# Fitting a helical minibinder to a DUF956 family protein

A phenylalanine on one of the target's strands offers a conspicuous aromatic foothold. The site around it extends across neighbouring strands to an acidic loop and a largely hydrophobic C-terminal helix. The target is a DUF956 family protein from Paratractidigestivibacter faecalis, and the binder was an 85-residue, three-helix miniprotein. All structures and binding effects here are computed estimates that only experiments could confirm.

Target sequence: MAQAVTAAARGARPSFNSEVELETSANCLVNGFVPKPGTLYLGERGIEFRGDSTFAQRVAWDDVELVSCDIFRGHVRTMDVHTSLGDILTLTVDDDIEALRAMAAHVGRDKVENVNEVAPAEQPSGGLMSRLRSIFG

Starting binder: SIEKAKEQIRIFIRFLEELVRLMKEAGSKQYRDAEKVIEFFRALLNSKDFKFTKNIRNLLEHLAEKFFKLYEIYKKKEEERKKKQ

In silico complex, binder last:
């Protein structure tokens, strides 16, 4: 039974982070639209998102060029992680403020921006965008 | 409340279904992503342990804004097609 308990049957691979500082539920948006539910891990090496057994995204801190956040009324609604390869990892996160703090501690506050301070927007949503602009505009 | 959250998700699904119709009529393959989003939220609604977490709320707000911009584009295309008839 030890094999079943320690069972790498869970498909445990060598961890990207050997010291995990934050573990939180998240979604990663594929093609900017399609949510893949999973878990976000932030640690000494970088950012790891694990979806199902076939979907994972990993970004070392040194490869993070910018963390662009939609911060509104005390919530971090999205985090767009811009990488040195030009990719964008878009996340929605349960422990959103804690995740932002951990990222800022690793990449520096000069690499973190709030899109609402850089390009202030109208109130972006309320009541599911006013009931989708009164039932489909 | 949980019931209000479910109502918002149901309204969003109905919205995406209309958008899929518009995308198909325009000959766009973009409807496939919208269909996957519909499936995601339907599975969420059918879950025995439905929870409207901060992650899901943030996701719903973001996607609603993003898809509504697409809806405006495809609705305009529909209006243009009707003018040619």

Each candidate was made from the baseline, the best design up to that point, and compared with it. Mutations always refer to the binder.

## The strands and the acidic loop

His62→Asn with Lys66→Gln gave a much poorer predicted binder. Asn62 still lay against target Thr78, and Gln66 kept the lysine's contact with target Phe33 and hydrogen bond to the Gly32 backbone. A ring and a positive charge were gone, but the contacts did not explain the drop.

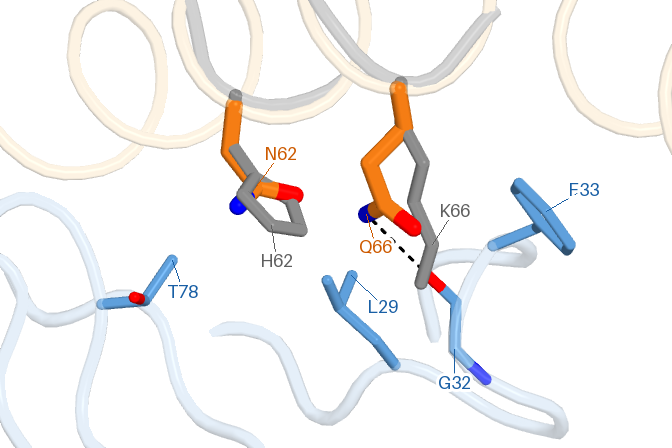
Lys66→Gln and His62→Asn near target Gly32, Phe33 and Thr78, with old side chains gray, new ones orange and target residues blue. The close-ups each come from a single predicted structure, whose polar contacts are dashed; the discussion ignores those that don't recur across predictions.

Lys54→Arg, on helix 3, made a better predicted binder and became the baseline. The lysine had formed a salt bridge with target Asp96. Arginine lay against target His75, Asp94 and Asp96 and hydrogen-bonded to His75, a bond that binder Arg57 gave up. Its broad, positively charged guanidinium group probably suited this spread of polar partners.

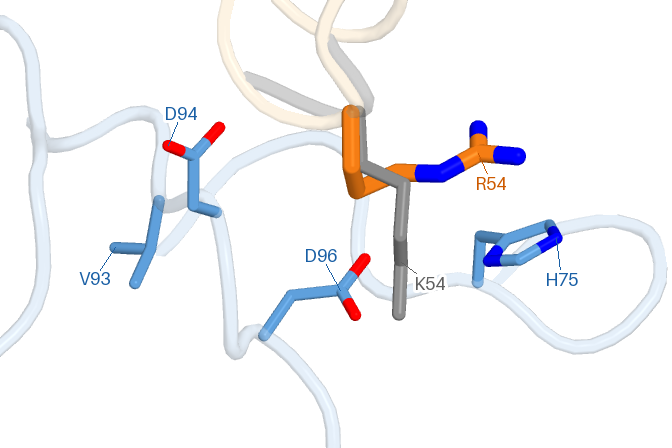
Lys54→Arg beside target His75, Asp94 and Asp96.

Ile11→Val with Asn55→Ser was a comparable predicted binder, so the baseline stayed. Valine kept the contact with target Leu128. Serine lost the asparagine's contacts with target Ala26 and Asn27 but hydrogen-bonded to Thr92 and Asp94, suggesting that a smaller polar residue could serve here.

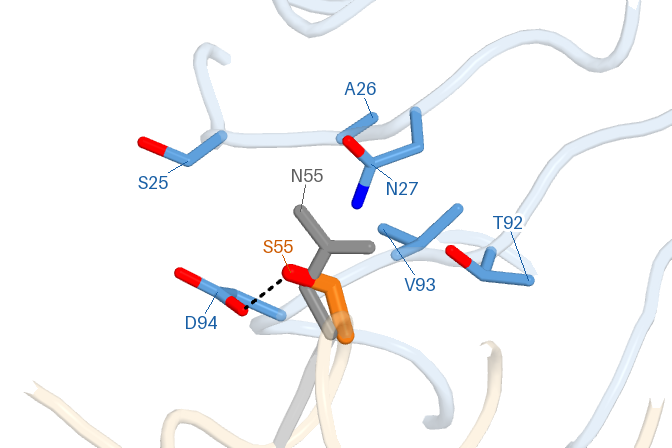
Asn55→Ser among target Asn27, Thr92, Val93 and Asp94.

## The C-terminal helix and neighbouring strands

Combining Phe15→Met, Ile56→Leu and Phe68→Tyr produced a better predicted binder, and all three were carried forward. Met15 retained contact with target Leu132 and Phe136, while position 56 went from grazing target Asn27 to having no steady partner. Phe68 had touched target Met129 and Arg133, whereas Tyr68 met Leu128, Arg131, Leu132 and Ile135. Binder Gln8 and Ile11 also changed partners. A closer hydrophobic fit to the target helix may have helped, though no single mutation could be credited.

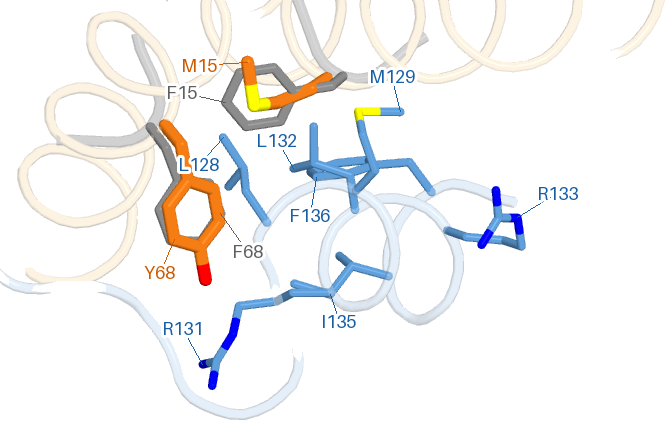
Phe68→Tyr and Phe15→Met against target Leu128, Leu132, Ile135 and Phe136.

A poorer predicted binder came from Gln8→Asp, Met15→Thr and Leu63→Ile. Asp8 added a salt bridge to target Arg133, and Thr15 kept the methionine's partners. Ile63 still touched target Leu29 and Pro35 but lost Phe33. Thinner hydrophobic packing may have outweighed the new charge pair.

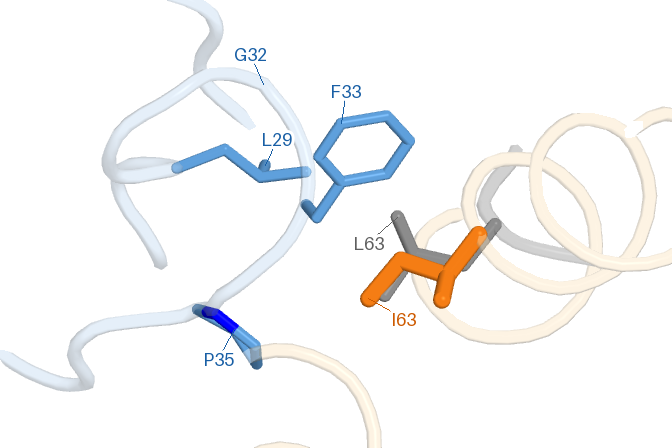
Leu63→Ile near target Leu29, Phe33 and Pro35.

Ala64→Lys yielded an equivalent predicted binder and was not kept. Alanine had only brushed target Leu128 and Leu132. The lysine's long chain rested on Met129 and Leu132, but binder Leu63 lost target Phe33, so gain and loss may have cancelled.

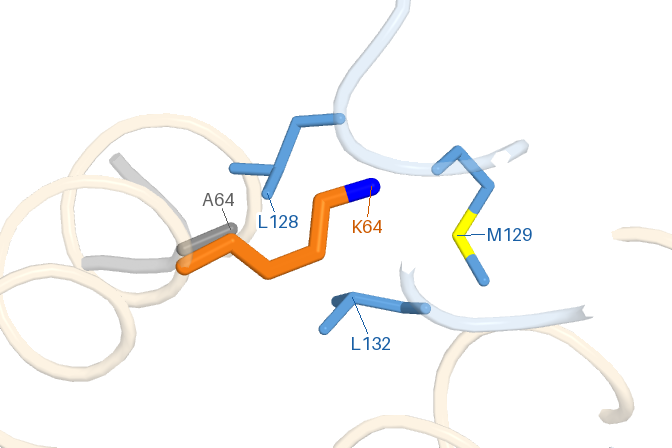
Ala64→Lys beside target Leu128, Met129 and Leu132.

The candidate with Thr53→Asn, Asn58→Glu and Glu61→Trp was a far poorer predicted binder. Asn53 scarcely reached target Asp94, and Glu58 stayed against target Arg77. Position 61 traded a faint contact with Arg77 for packing on target Leu128 and Met129. The contacts revealed no clear cause, although an acid at 58 might sit badly near target Asp96.

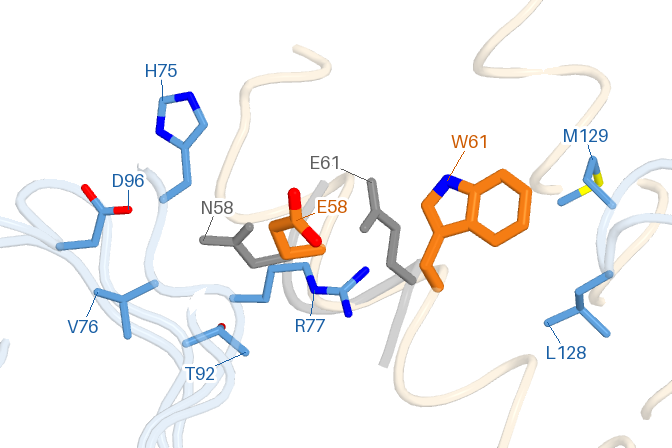
Asn58→Glu and Glu61→Trp with target Arg77, Asp96, Leu128 and Met129.

## Around target Phe33 and Phe136

Arg57→Ser with Phe67→Leu was a better predicted binder and became the baseline. Neither residue at 57 had a steady target contact, and leucine, like the phenylalanine, rested on target Phe33. On binder helix 2, Gln30 and Asp33 now reached that ring too, and Asp33 met target Asn31, though binder Leu70 lost the ring and some other contacts lapsed. The smaller leucine may have let helix 2 close in, but its effect was not isolated.

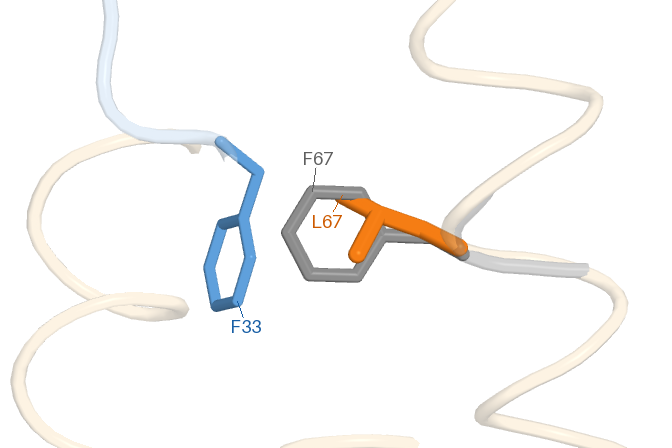
Phe67→Leu against target Phe33.

Together, Arg14→Gln, Glu18→Arg and Ala34→Arg made a much poorer predicted binder. Arg14 had lain on target Phe136 and hydrogen-bonded to its backbone, whereas glutamine hardly touched it. Arg18 kept contact with Phe136. Arg34 reached target Phe33 more fully than alanine had, but binder Gln30 and Asp33 lost that ring. A looser hold on both phenylalanines was a plausible cause.

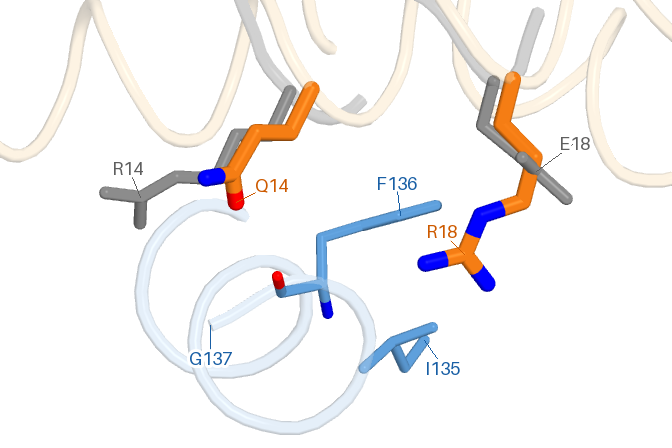
Arg14→Gln and Glu18→Arg near target Phe136 and Gly137.

Predicted binding was also far poorer with Val37→Thr and Phe40→Met on helix 2. Valine had covered target Phe33 and Val34, while threonine hydrogen-bonded to the Phe33 backbone and touched Pro35. Phe40 had spanned target Pro35 and Pro37, but methionine reached only Pro35. Aromatic rings stack well on prolines, and this patch seemed to prefer nonpolar cover to an extra hydrogen bond.

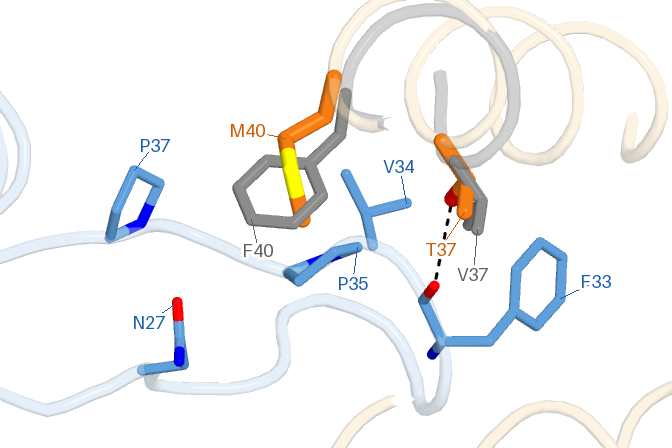
Val37→Thr and Phe40→Met over target Phe33, Val34, Pro35 and Pro37.

## The charged patch and the proline patch

Glu18→Thr, Arg54→Glu and Glu65→Leu resulted in a poorer predicted binder. Thr18 still touched target Phe136. Glu54 kept the hydrogen bond to target His75 but put a negative charge near Asp96. Leu65 stayed on target Leu128 and removed a like-charge encounter with Asp70, yet forfeited a salt bridge to Arg77. The charge pairing was probably less favourable overall.

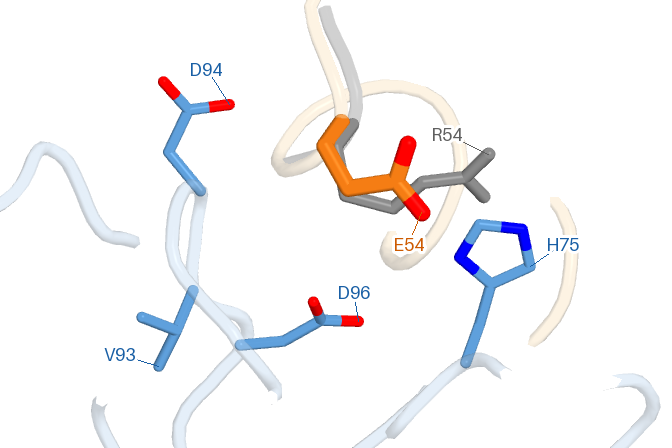
Arg54→Glu beside target His75, Asp94 and Asp96.

Arg14→Asn, Phe40→Glu and Thr53→Val gave a far poorer predicted binder that could not be placed reliably on the target. In the baseline, Arg14 held target Phe136, Phe40 covered target Pro35 and Pro37, and Thr53 only skimmed target Asp94. Shortening the arginine and putting a charge on the prolines could each have contributed.

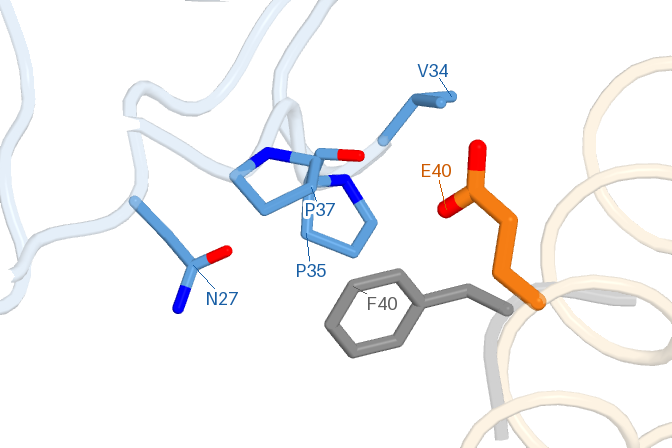
Phe40→Glu near target Pro35 and Pro37, with the variant laid onto the earlier design's pose.

The combination of Gln30→Val, Leu59→His and Tyr71→Val was likewise a much poorer predicted binder, with an uncertain binding position. Gln30 had touched target Phe33, Leu59 target Pro35 and Thr92, and Tyr71 target Phe136. Polar histidine may have suited the leucine's place badly, and the valines may have been too short.

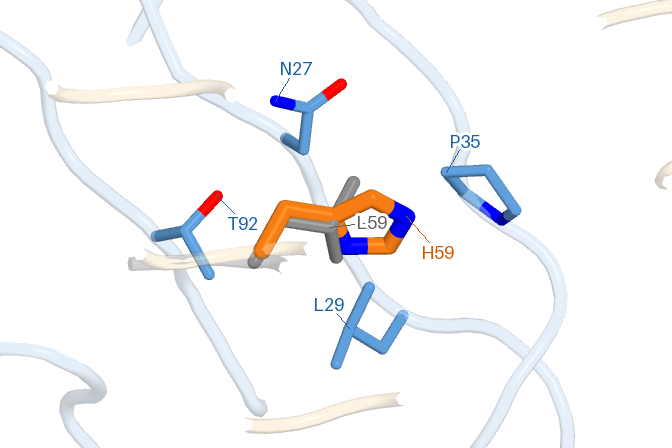
Leu59→His near target Leu29, Pro35 and Thr92.

With Arg54→Gln and Glu61→His, the candidate was a poorer predicted binder. Glutamine preserved the contacts with target His75 and Asp94 but not Asp96. His61 touched target Arg77 without the glutamate's salt bridge. Both mutations removed a charge facing its opposite, which probably cost more than neutral contacts could repay.

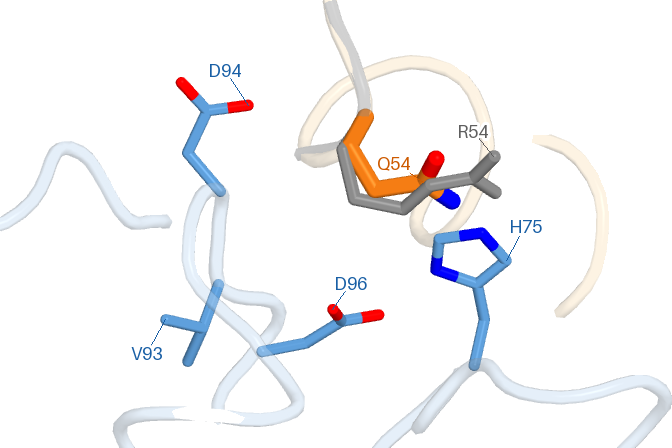
Arg54→Gln with target His75, Asp94 and Asp96.

## The binder's helices at the rim

Arg14→Pro alone produced a much poorer predicted binder. Proline still touched target Phe136 but lost the hydrogen bond to its backbone. Proline also lacks the amide hydrogen that a helix needs, so distortion of helix 1 may have added to the loss.

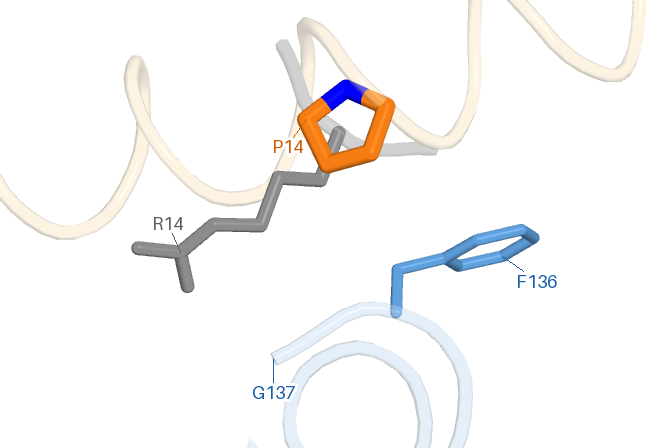
Arg14→Pro beside target Phe136 and Gly137.

A poorer predicted binder also followed from Glu65→Pro. The contact with target Leu128 survived and the nearby like charge of Asp70 was no longer an issue, but the salt bridge to Arg77 vanished, as it had with leucine. That loss, perhaps with strain in helix 3, could explain the result.

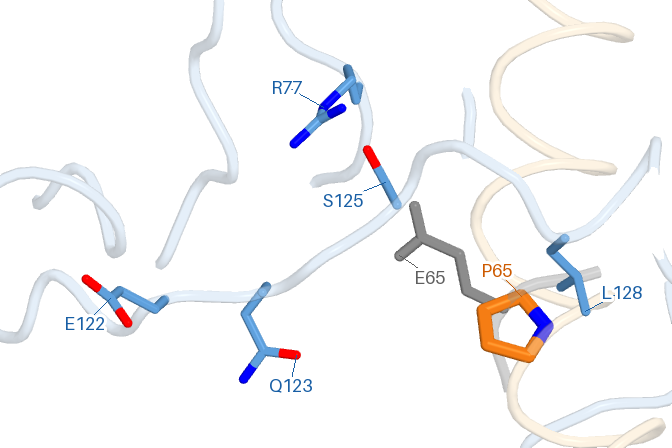
Glu65→Pro near target Arg77 and Leu128.

Met15→Phe, Arg54→Lys and Asn55→Pro gave a poorer predicted binder. Phe15 kept target Leu132 and Phe136. Lysine formed a salt bridge to target Asp96 but lost His75 and Asp94, in line with the earlier preference for arginine. Pro55 lost target Ala26 and Asn27 and the backbone hydrogen bond to Asp94, which serine had retained.

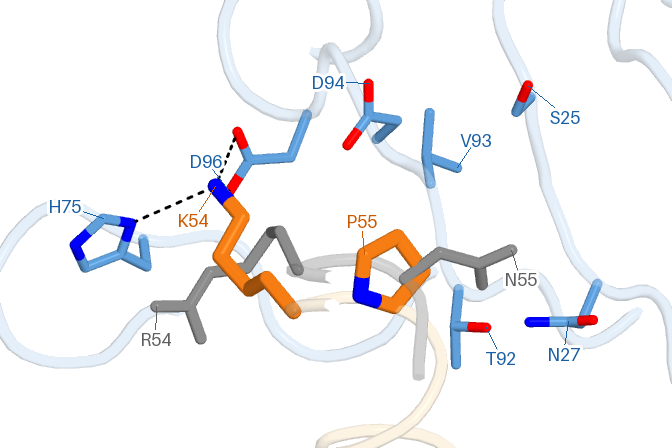
Asn55→Pro and Arg54→Lys among target Asn27, His75, Thr92, Asp94 and Asp96.

## The assembled interface

The best design carried Phe15→Met, Lys54→Arg, Ile56→Leu, Arg57→Ser, Phe67→Leu and Phe68→Tyr. It was a far better predicted binder than the starting design, with a confidently modelled interface.

Final binder: SIEKAKEQIRIFIRMLEELVRLMKEAGSKQYRDAEKVIEFFRALLNSKDFKFTRNLSNLLEHLAEKLYKLYEIYKKKEEERKKKQ

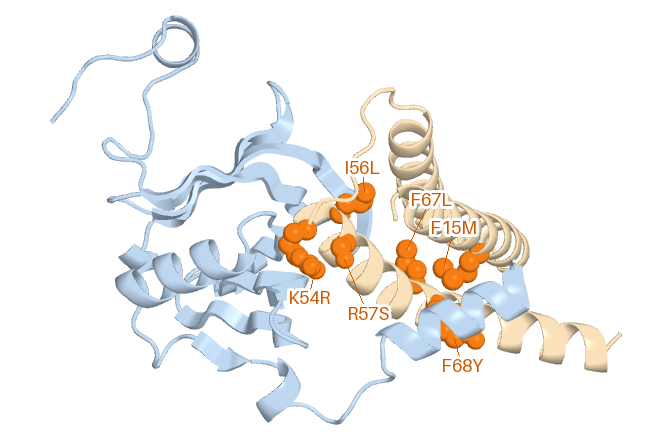
The whole final complex, with the target pale blue, the binder pale orange and side chains that differ from the start as orange spheres.

The predictions favoured nonpolar cover on the target's strands: binder Val37, Leu63 and Leu67 around target Phe33, and an aromatic Phe40 with Leu59 over the proline patch. Against the target's C-terminal helix, the best model used binder Ile11, Met15, Tyr68 and Tyr71, with the long Arg14 bonding to the backbone of target Phe136.

At the polar patch, they favoured arginine at binder position 54 to span target His75, Asp94 and Asp96, a small hydrogen-bonding residue at 55, and glutamates at 61 and 65 facing target Arg77. Binder His62 and Lys66 seemed best left alone, while 64 tolerated a longer side chain. Most of these preferences were inferred from grouped mutations, and only those at 14, 54, 64 and 65 were tested singly. The predictions argued against prolines within the helices, an acid facing target Asp96, and polar or shorter replacements over the hydrophobic patches.